Q: The target is a LAGLIDADG homing endonuclease from Rotaria, or possibly one domain of it: MPPFSNRSSSVRYLDLRGFNHFGHCQYYNDQQCSSLIRSPLGNQCEFLVIEVEKRTNIIDLVNKMNNLRSLNVRCRDRNKNDNELIKWLQTRLPSTCSFAKDSKFSNDIRLWIR

The starting design is a 92-residue minibinder: GKEKEYVVNVGEVLSLIRFVFKEPDEKILELLVKKIGKLKLPPREILKNFVLIISFAVEVQGFSSLSEEKKKKVIKFLEKVGKELEKEIKKQ

Co-folded model of the target and the binder:
């Protein structure tokens, strides 16, 4: 079965956060992000919620997940300053990407990828 | 058809796959069946997406790096998960 034939699947919104009753973040490393990007599930994904180890993981996800339209990401490598991370991303991602800080309950960054 | 926006949280499935790579028991089998069966998808979609979700989860956790012997054991165990999932879904 070709990877693109999975378009019949209804899964377009994917939340990859870890065990809820532990409250711990499961940060994805380089290999795990690469596996997601190459996977049929990742290829069809339009809305992703994920926690990643490195800010460069965010660049890879945005650039390589071809159907991704919205990303909610928490990054371990944020130097305890989400505004600095957003500026870092703004200089490295297409100007058509919009950013917002998710202020509800976490230090998540929301990206709209156009 | 109208597109459905199902939010599918597979993080718990991913976490359980680490135990499948070690020495999984009946408890891990029951937990996997329960967590996959309770995904917020129609029952038919759960069965259809089982292989997709499991393939993703094992790859993320490093399945390709396992020995061939371990890969066979993991595949056998996951086949049992699939069979039990079918039974669980038919109860609904």
């Amino acid at each position: 079965m070709p990877p693109f034939s999975n378009r019949s699947s209804s899964v377009r919104y994917l939340d990859l956060r870890g065990f809820n009753h532990f409250g711990h973040c499961q940060y994805y490393n380089d290999q795990q992000c690469s596996s997601l990007i190459r996977s049929p599930l990742g290829n069809q994904c339009e809305f992703l919620v994920i926690e990643v180890e490195k800010r460069t993981n965010i660049i890879d996800l945005v650039n390589k997940m071809n159907n991704l339209r919205s990303l909610n990401v928490r990054c371990r490598d944020r130097n305890k300053n989400d505004n600095e991370l957003i500026k870092w991303l703004q200089t490295r991602l297409p100007s058509t990407c919009s950013f917002a800080k998710d202020s509800k309950f976490s230090n998540d960054i929301r990206l709209w990828i156009r | 058809g109208k597109e459905k926006e199902y939010v599918v949280n597979v993080g718990e499935v991913l976490s359980l796959i680490r135990f499948v790579f070690k020495e999984p028991d009946e408890k891990i089998l029951e937990l996997l069946v329960k967590k996959i069966g309770k995904l917020k998808l129609p029952p038919r979609e759960i069965l259809k997406n089982f292989v997709l979700i499991i393939s993703f989860a094992v790859e993320v956790q490093g399945f390709s790096s396992l020995s061939e012997e371990k890969k066979k054991k993991v595949i056998k165990f996951l086949e049992k998960v699939g069979k039990e999932l079918e039974k669980e879904i038919k109860k609904q």

How does it sit?

A: The binder's V8 and V10 pair backbones with the target strand carrying Y13 and D15. On binder helix 4, L52, F56 and V60 lie against a patch that includes target Q32, L36 and L41. Every structure and binding outcome here is computed rather than measured. Each variant builds on the running best, and mutations carry forward only when I say so.

Q: Binder loop residue V7 rests on target Y13. Does V7F push predicted affinity up or down?

A: Neither, it seems. The ring rests on the same tyrosine and finds no new partner.

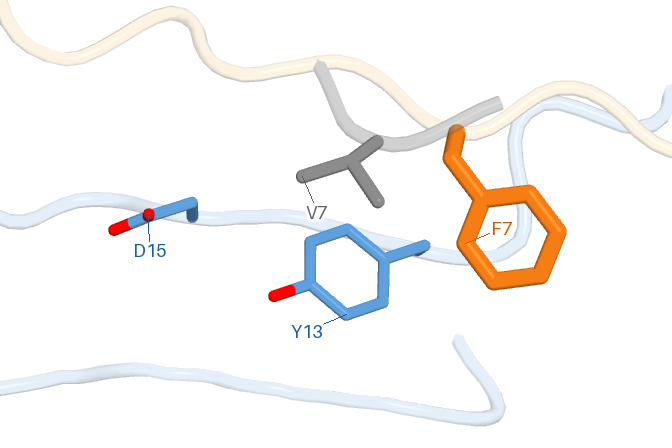
V7F beside target Y13 and D15, with the old side chain gray, the new one orange and target residues blue. The close-ups each come from a single predicted structure, whose polar contacts are dashed; a bond that most other predictions lack is treated as absent in the text.

Q: Y6 in helix 1 touches target S10. In helix 4, V51 has no steady contact and L52 meets target P40 and L41. True or false: Y6K, V51G and L52E weaken predicted binding.

A: True, greatly, and the binder cannot be placed reliably. Glycine may loosen the helix, and glutamate may put a charge against nonpolar side chains.

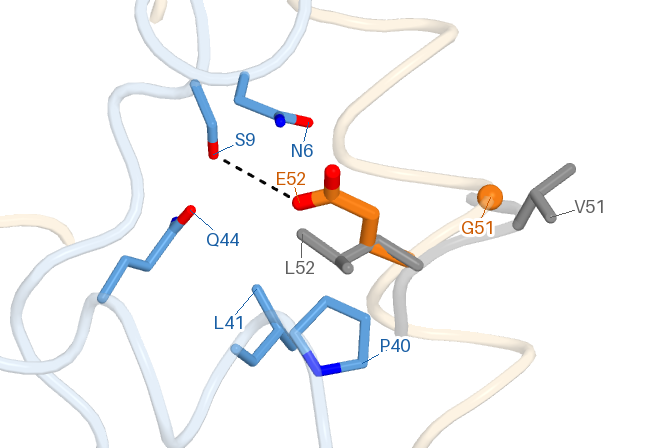
L52E and V51G with target P40, L41 and Q44.

Q: L14 in helix 2 grazes target Y28, F56 covers target L16, L36 and L41, and Y6 meets target S10. Evaluate Y6Q, L14Q and F56N.

A: Predicted affinity decreases, and the pose is uncertain. Taking the ring off that leucine patch is a plausible cause, though it isn't isolated.

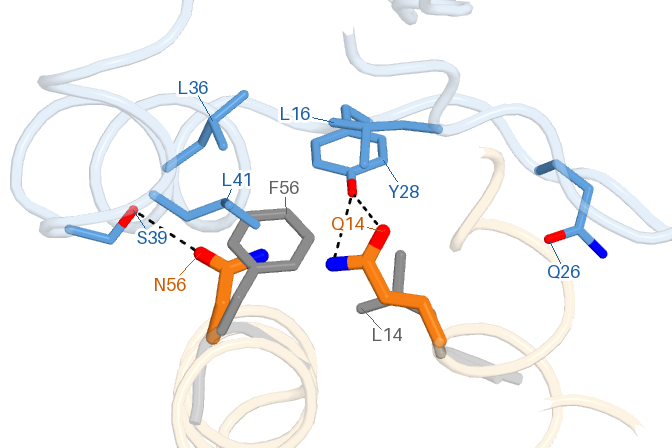
F56N and L14Q with target L16, Y28, L36 and L41.

Q: Binder loop residues V8 and L41 touch target V11, while E12 in helix 2 has no steady partner. Do V8T, E12F and L41M move affinity up or down?

A: Down, in the prediction, with no dependable pose. Threonine may be too polar beside target V11.

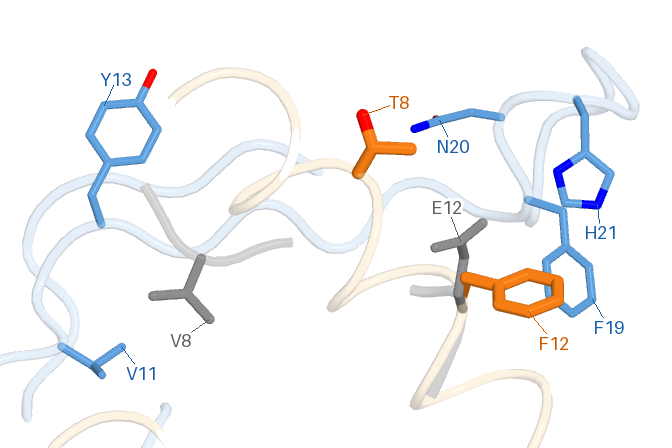
V8T and E12F laid onto the earlier pose, with target V11, Y13 and F19.

Q: Again V8 meets target V11, E12 lacks a partner and L14 skims target Y28. True or false: V8K, E12S and L14Y weaken predicted binding.

A: True, by a wide margin, and the placement is unclear. A charge at position 8 or a bulky ring at 14 could fit poorly.

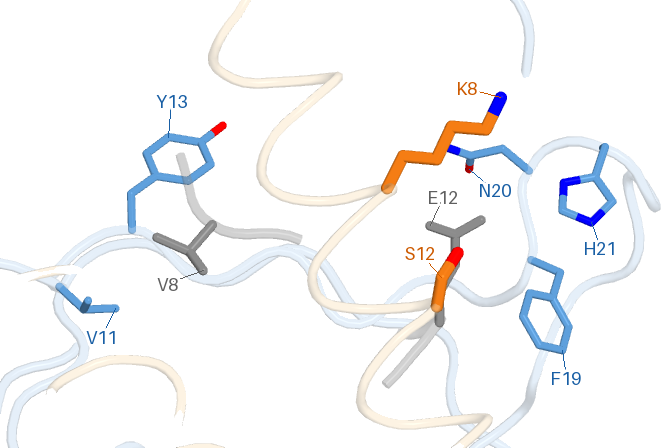
V8K and E12S laid onto the earlier pose, with target V11, Y13 and F19.

Q: Loop residue V10 pairs backbones with target D15, and L52 lies on target P40 and L41. What do V10T and L52F do?

A: Modelled affinity drops sharply, leaving no trustworthy pose. Added polarity may unsettle the pairing, or the ring may crowd helix 4 against the target.

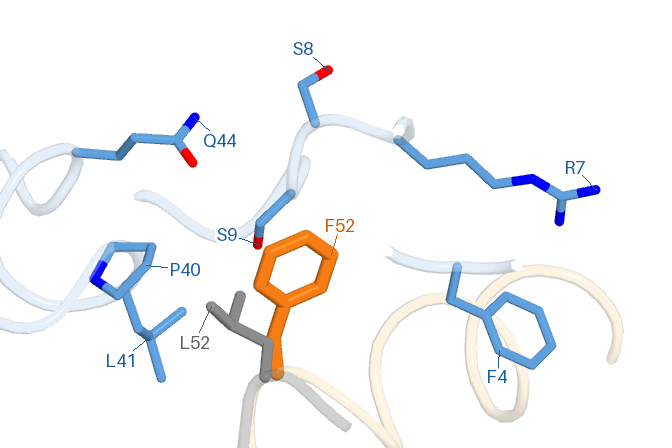
L52F with target S9, P40, L41 and Q44.

Q: Neither G1 at the binder's tip nor E5 in helix 1 steadily touches the target. Up or down with G1D and E5K?

A: Predicted affinity goes up, making this the running best. K5 lies against target Y13 and forms a salt bridge with target E46. D1 finds no partner, so the lysine is the likelier contributor, though the two come together.

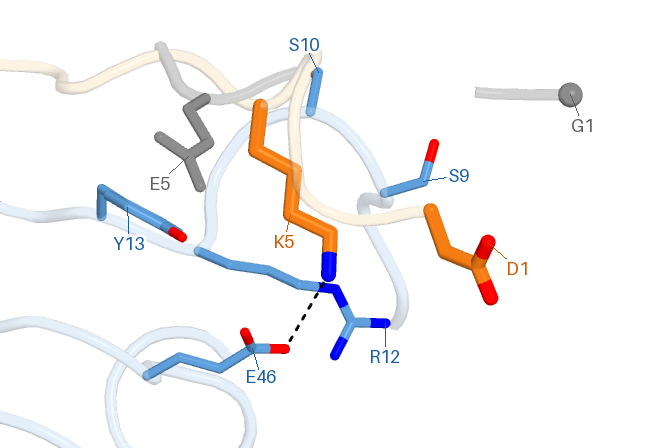
E5K and G1D with target R12, Y13 and E46.

Q: In the binder's loops, V7 touches target Y13, L41 touches target V11, and E45 hydrogen-bonds to target S10. True or false: V7R, L41Y and E45K weaken predicted binding.

A: True, severely. No reliable pose emerges, so the contacts cannot say which mutation matters.

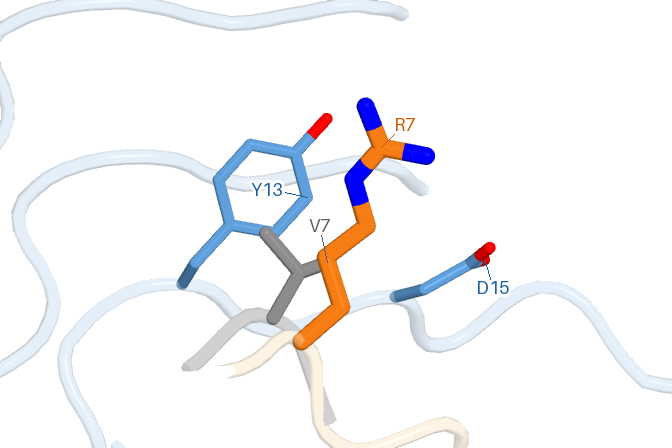
V7R beside target Y13 and D15.

Q: Y6 and E45 hydrogen-bond to target S10, and E59 in helix 4 has a backbone hydrogen bond to target S35. Evaluate Y6F, E45N and E59Y.

A: There is no discernible effect on computed affinity. The binder shifts and N45 bonds to target S9, but K5 loses its salt bridge. Gains and losses may cancel.

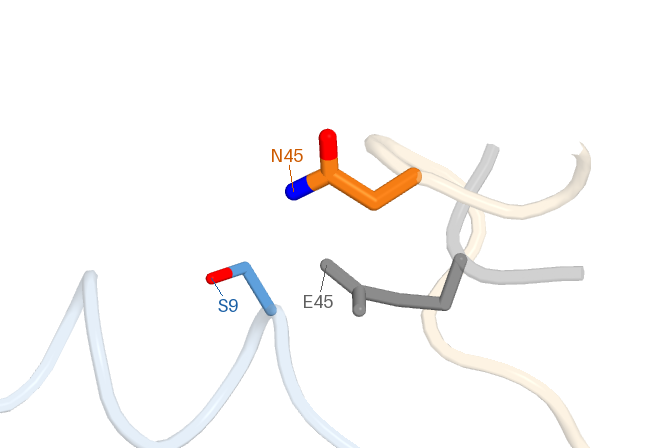
E45N beside target S9, with the old binder laid onto the new pose.

Q: V60 in helix 4 sits against target Y28 and Q32. Which way does V60F move affinity?

A: Up, by prediction, and it joins the running best. F60 keeps both partners and adds a backbone hydrogen bond to target S35. The larger ring probably fills this surface better.

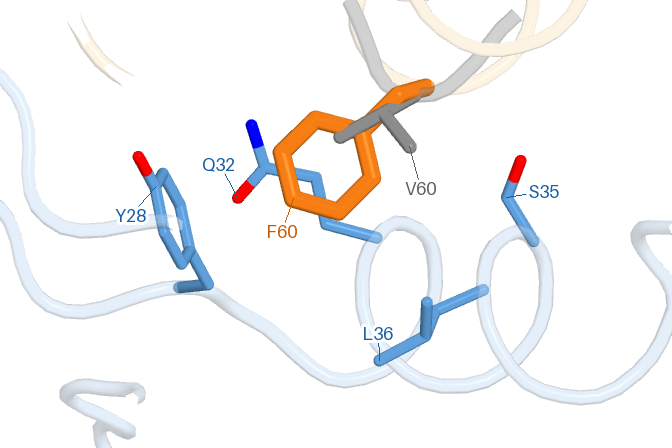
V60F with target Y28, Q32, S35 and L36.

Q: Y6 contacts target S10, V7 target Y13, and L52 target P40 and L41. True or false: Y6K, V7F and L52Q weaken predicted binding.

A: False, it is predicted to strengthen, and all three carry forward. In a shifted pose, K6 meets target Y13, F7 spreads over target Y13 to D15 and F47 to V49, and Q52 hydrogen-bonds to target Q44. Binder E3 also gains a salt bridge to target R110. Since V7F alone changes little in the starting design, the ring's wider reach probably depends on the other changes.

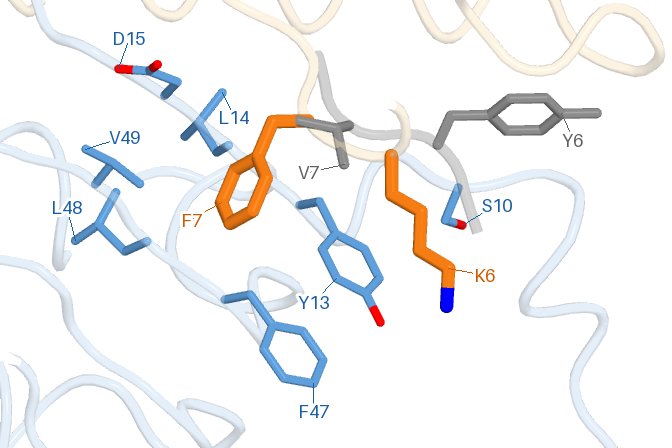
V7F and Y6K with target Y13, L14, D15, F47, L48 and V49.

Q: Loop residue N9 hydrogen-bonds to target D15. What is the effect of N9H?

A: Expected affinity falls steeply. H9 keeps that bond, so the local contacts don't explain it. Elsewhere, binder P42 and N49 lose contacts with target S8 to S10, perhaps to accommodate the ring.

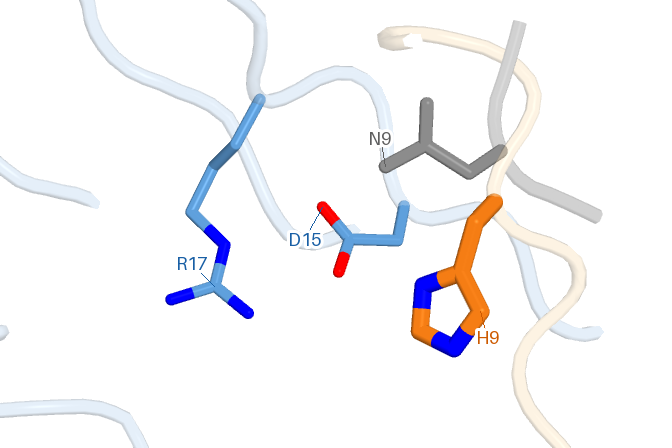
N9H beside target D15 and R17.

Q: Binder L41 grazes target V11, its loop neighbor P42 lies on target S8 to S10, and E59 skims target S35. Up or down with L41Y, P42L and E59N?

A: Far down, in the prediction, with the placement unresolved. Proline's rigidity may help shape that loop, but the other mutations could contribute.

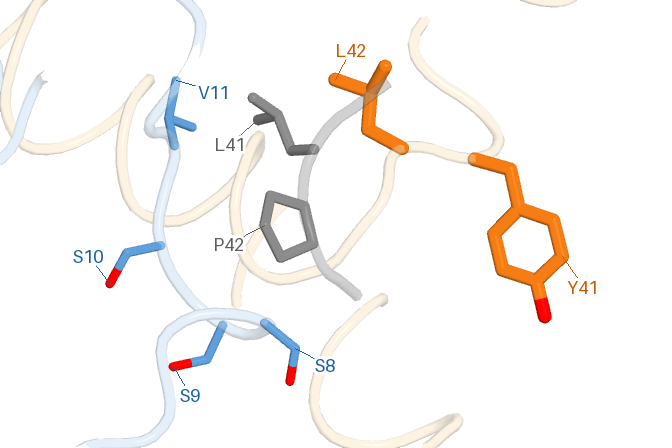
P42L and L41Y laid onto the earlier pose, with target S8, S9, S10 and V11.

Q: K6 touches target Y13, while V10 touches target L14 and pairs with target D15. True or false: K6M and V10Y weaken predicted binding.

A: True, greatly, and no pose is convincing. Tyrosine may be too large for the space beside the target strand.

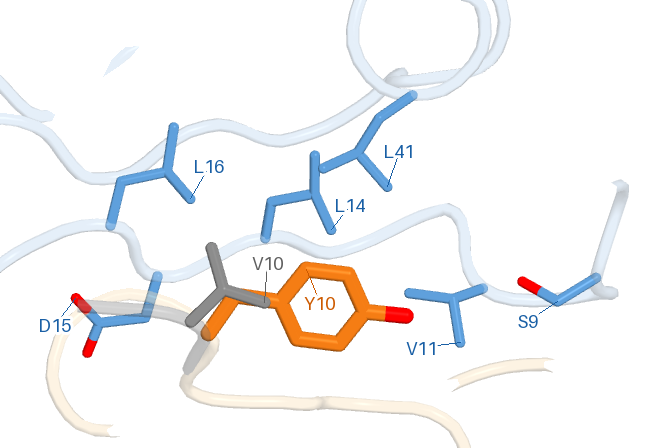
V10Y with target L14, D15 and L16.

Q: Binder L41 only brushes target V11. Evaluate L41E alone.

A: Predicted affinity decreases sharply. E41 has no steady partner, the pose shifts, and the links from E3 to target R110 and N9 to target D15 break. The leucine may support the binder's own structure.

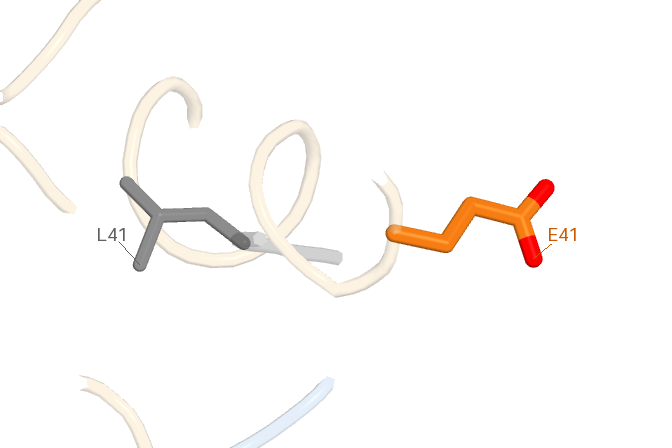
L41E, with the old binder laid onto the new pose and no target residue close enough to draw.

Q: F56 covers target L16, L36 and L41, and F60 meets target L16, Y28 and Q32. Do F56Q and F60W raise or lower affinity?

A: They lower the predicted affinity greatly. In a shifted pose, Q56 bonds to the backbone of target L41 and W60 to target S39, while E3 and K6 lose their partners. The new hydrogen bonds apparently cannot replace the fit of the two phenylalanines.

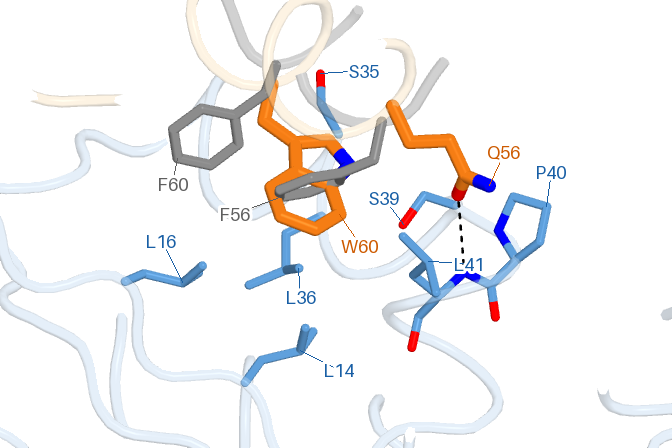
F60W and F56Q with target L16, L36, S39 and L41.

Q: Binder L14 now rests on target L16. True or false: L14F weakens predicted binding.

A: True, by a lot. F14 still touches target L16, but N9 loses its bond to target D15 and P42 leaves target S8 and S9. The extra bulk may strain the fit elsewhere.

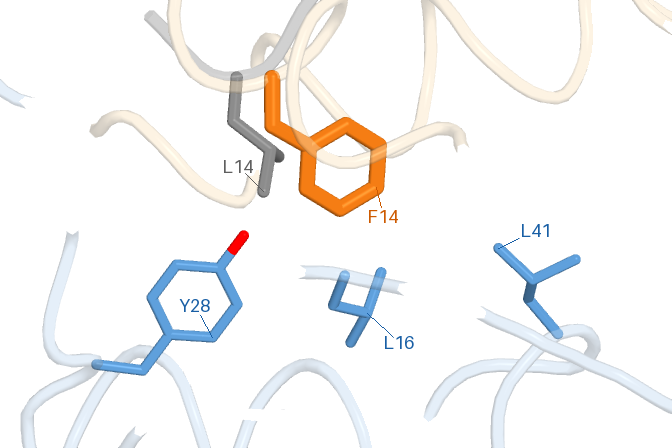
L14F with target L16, Y28 and L41.

Q: E59 lightly touches target Q31, S35 and R38, and F60 lies on target L16, Y28 and Q32. How do E59L and F60N affect affinity?

A: Computed affinity decreases heavily. L59 has no steady contact and N60 only grazes target Q32 and S35, which suggests the lost aromatic packing matters.

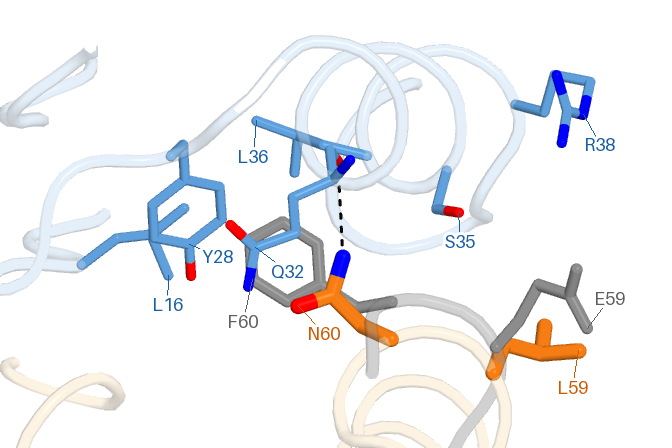
F60N and E59L with target L16, Y28, Q32 and S35.

Q: E3 forms a salt bridge with target R110, and binder L41 brushes target V11. Up or down with E3D and L41K?

A: Far down, by prediction. The pose shifts and neither new residue holds a target contact. Aspartate may be too short for the bridge, though L41E suggests that a charge at 41 could be enough.

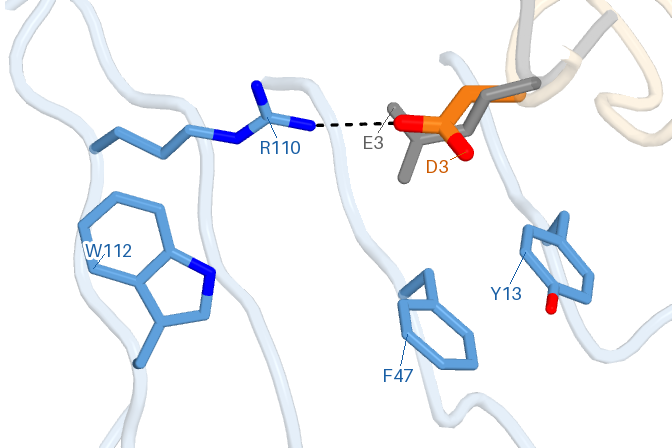
E3D with target Y13, F47, R110 and W112.

Q: Which design is best overall?

A: The one carrying G1D, E5K, Y6K, V7F, L52Q and V60F. It has a confidently modelled interface and is predicted to bind far better than the start: DKEKKKFVNVGEVLSLIRFVFKEPDEKILELLVKKIGKLKLPPREILKNFVQIISFAVEFQGFSSLSEEKKKKVIKFLEKVGKELEKEIKKQ

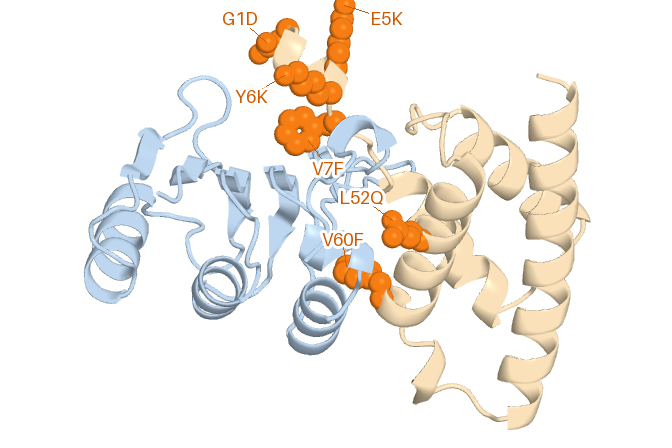
The final complex, with the target pale blue, the binder pale orange and side chains that differ from the start as orange spheres.

Q: What does this target want from a binder?

A: The predictions favor backbone pairing with target Y13 and D15, carried by a compact V8, N9 and V10 segment, with an aromatic F7 spread over the neighboring strands. They also favor phenylalanines at binder 56 and 60, covering the target's leucine patch and Y28; F60 is the only gain isolated by a single mutation. Around these, the favored design has polar side chains long enough to reach a partner, E3 to target R110 and Q52 to target Q44, while P42 rests on target S8 to S10.

The predictions argue against rings at binder 9 or 14 and against charge at binder 41, however little its leucine touches the target. Less certainly, because the mutations come in groups, they disfavor polar or bulky replacements at 8 and 10 and polar amides at 56 or 60.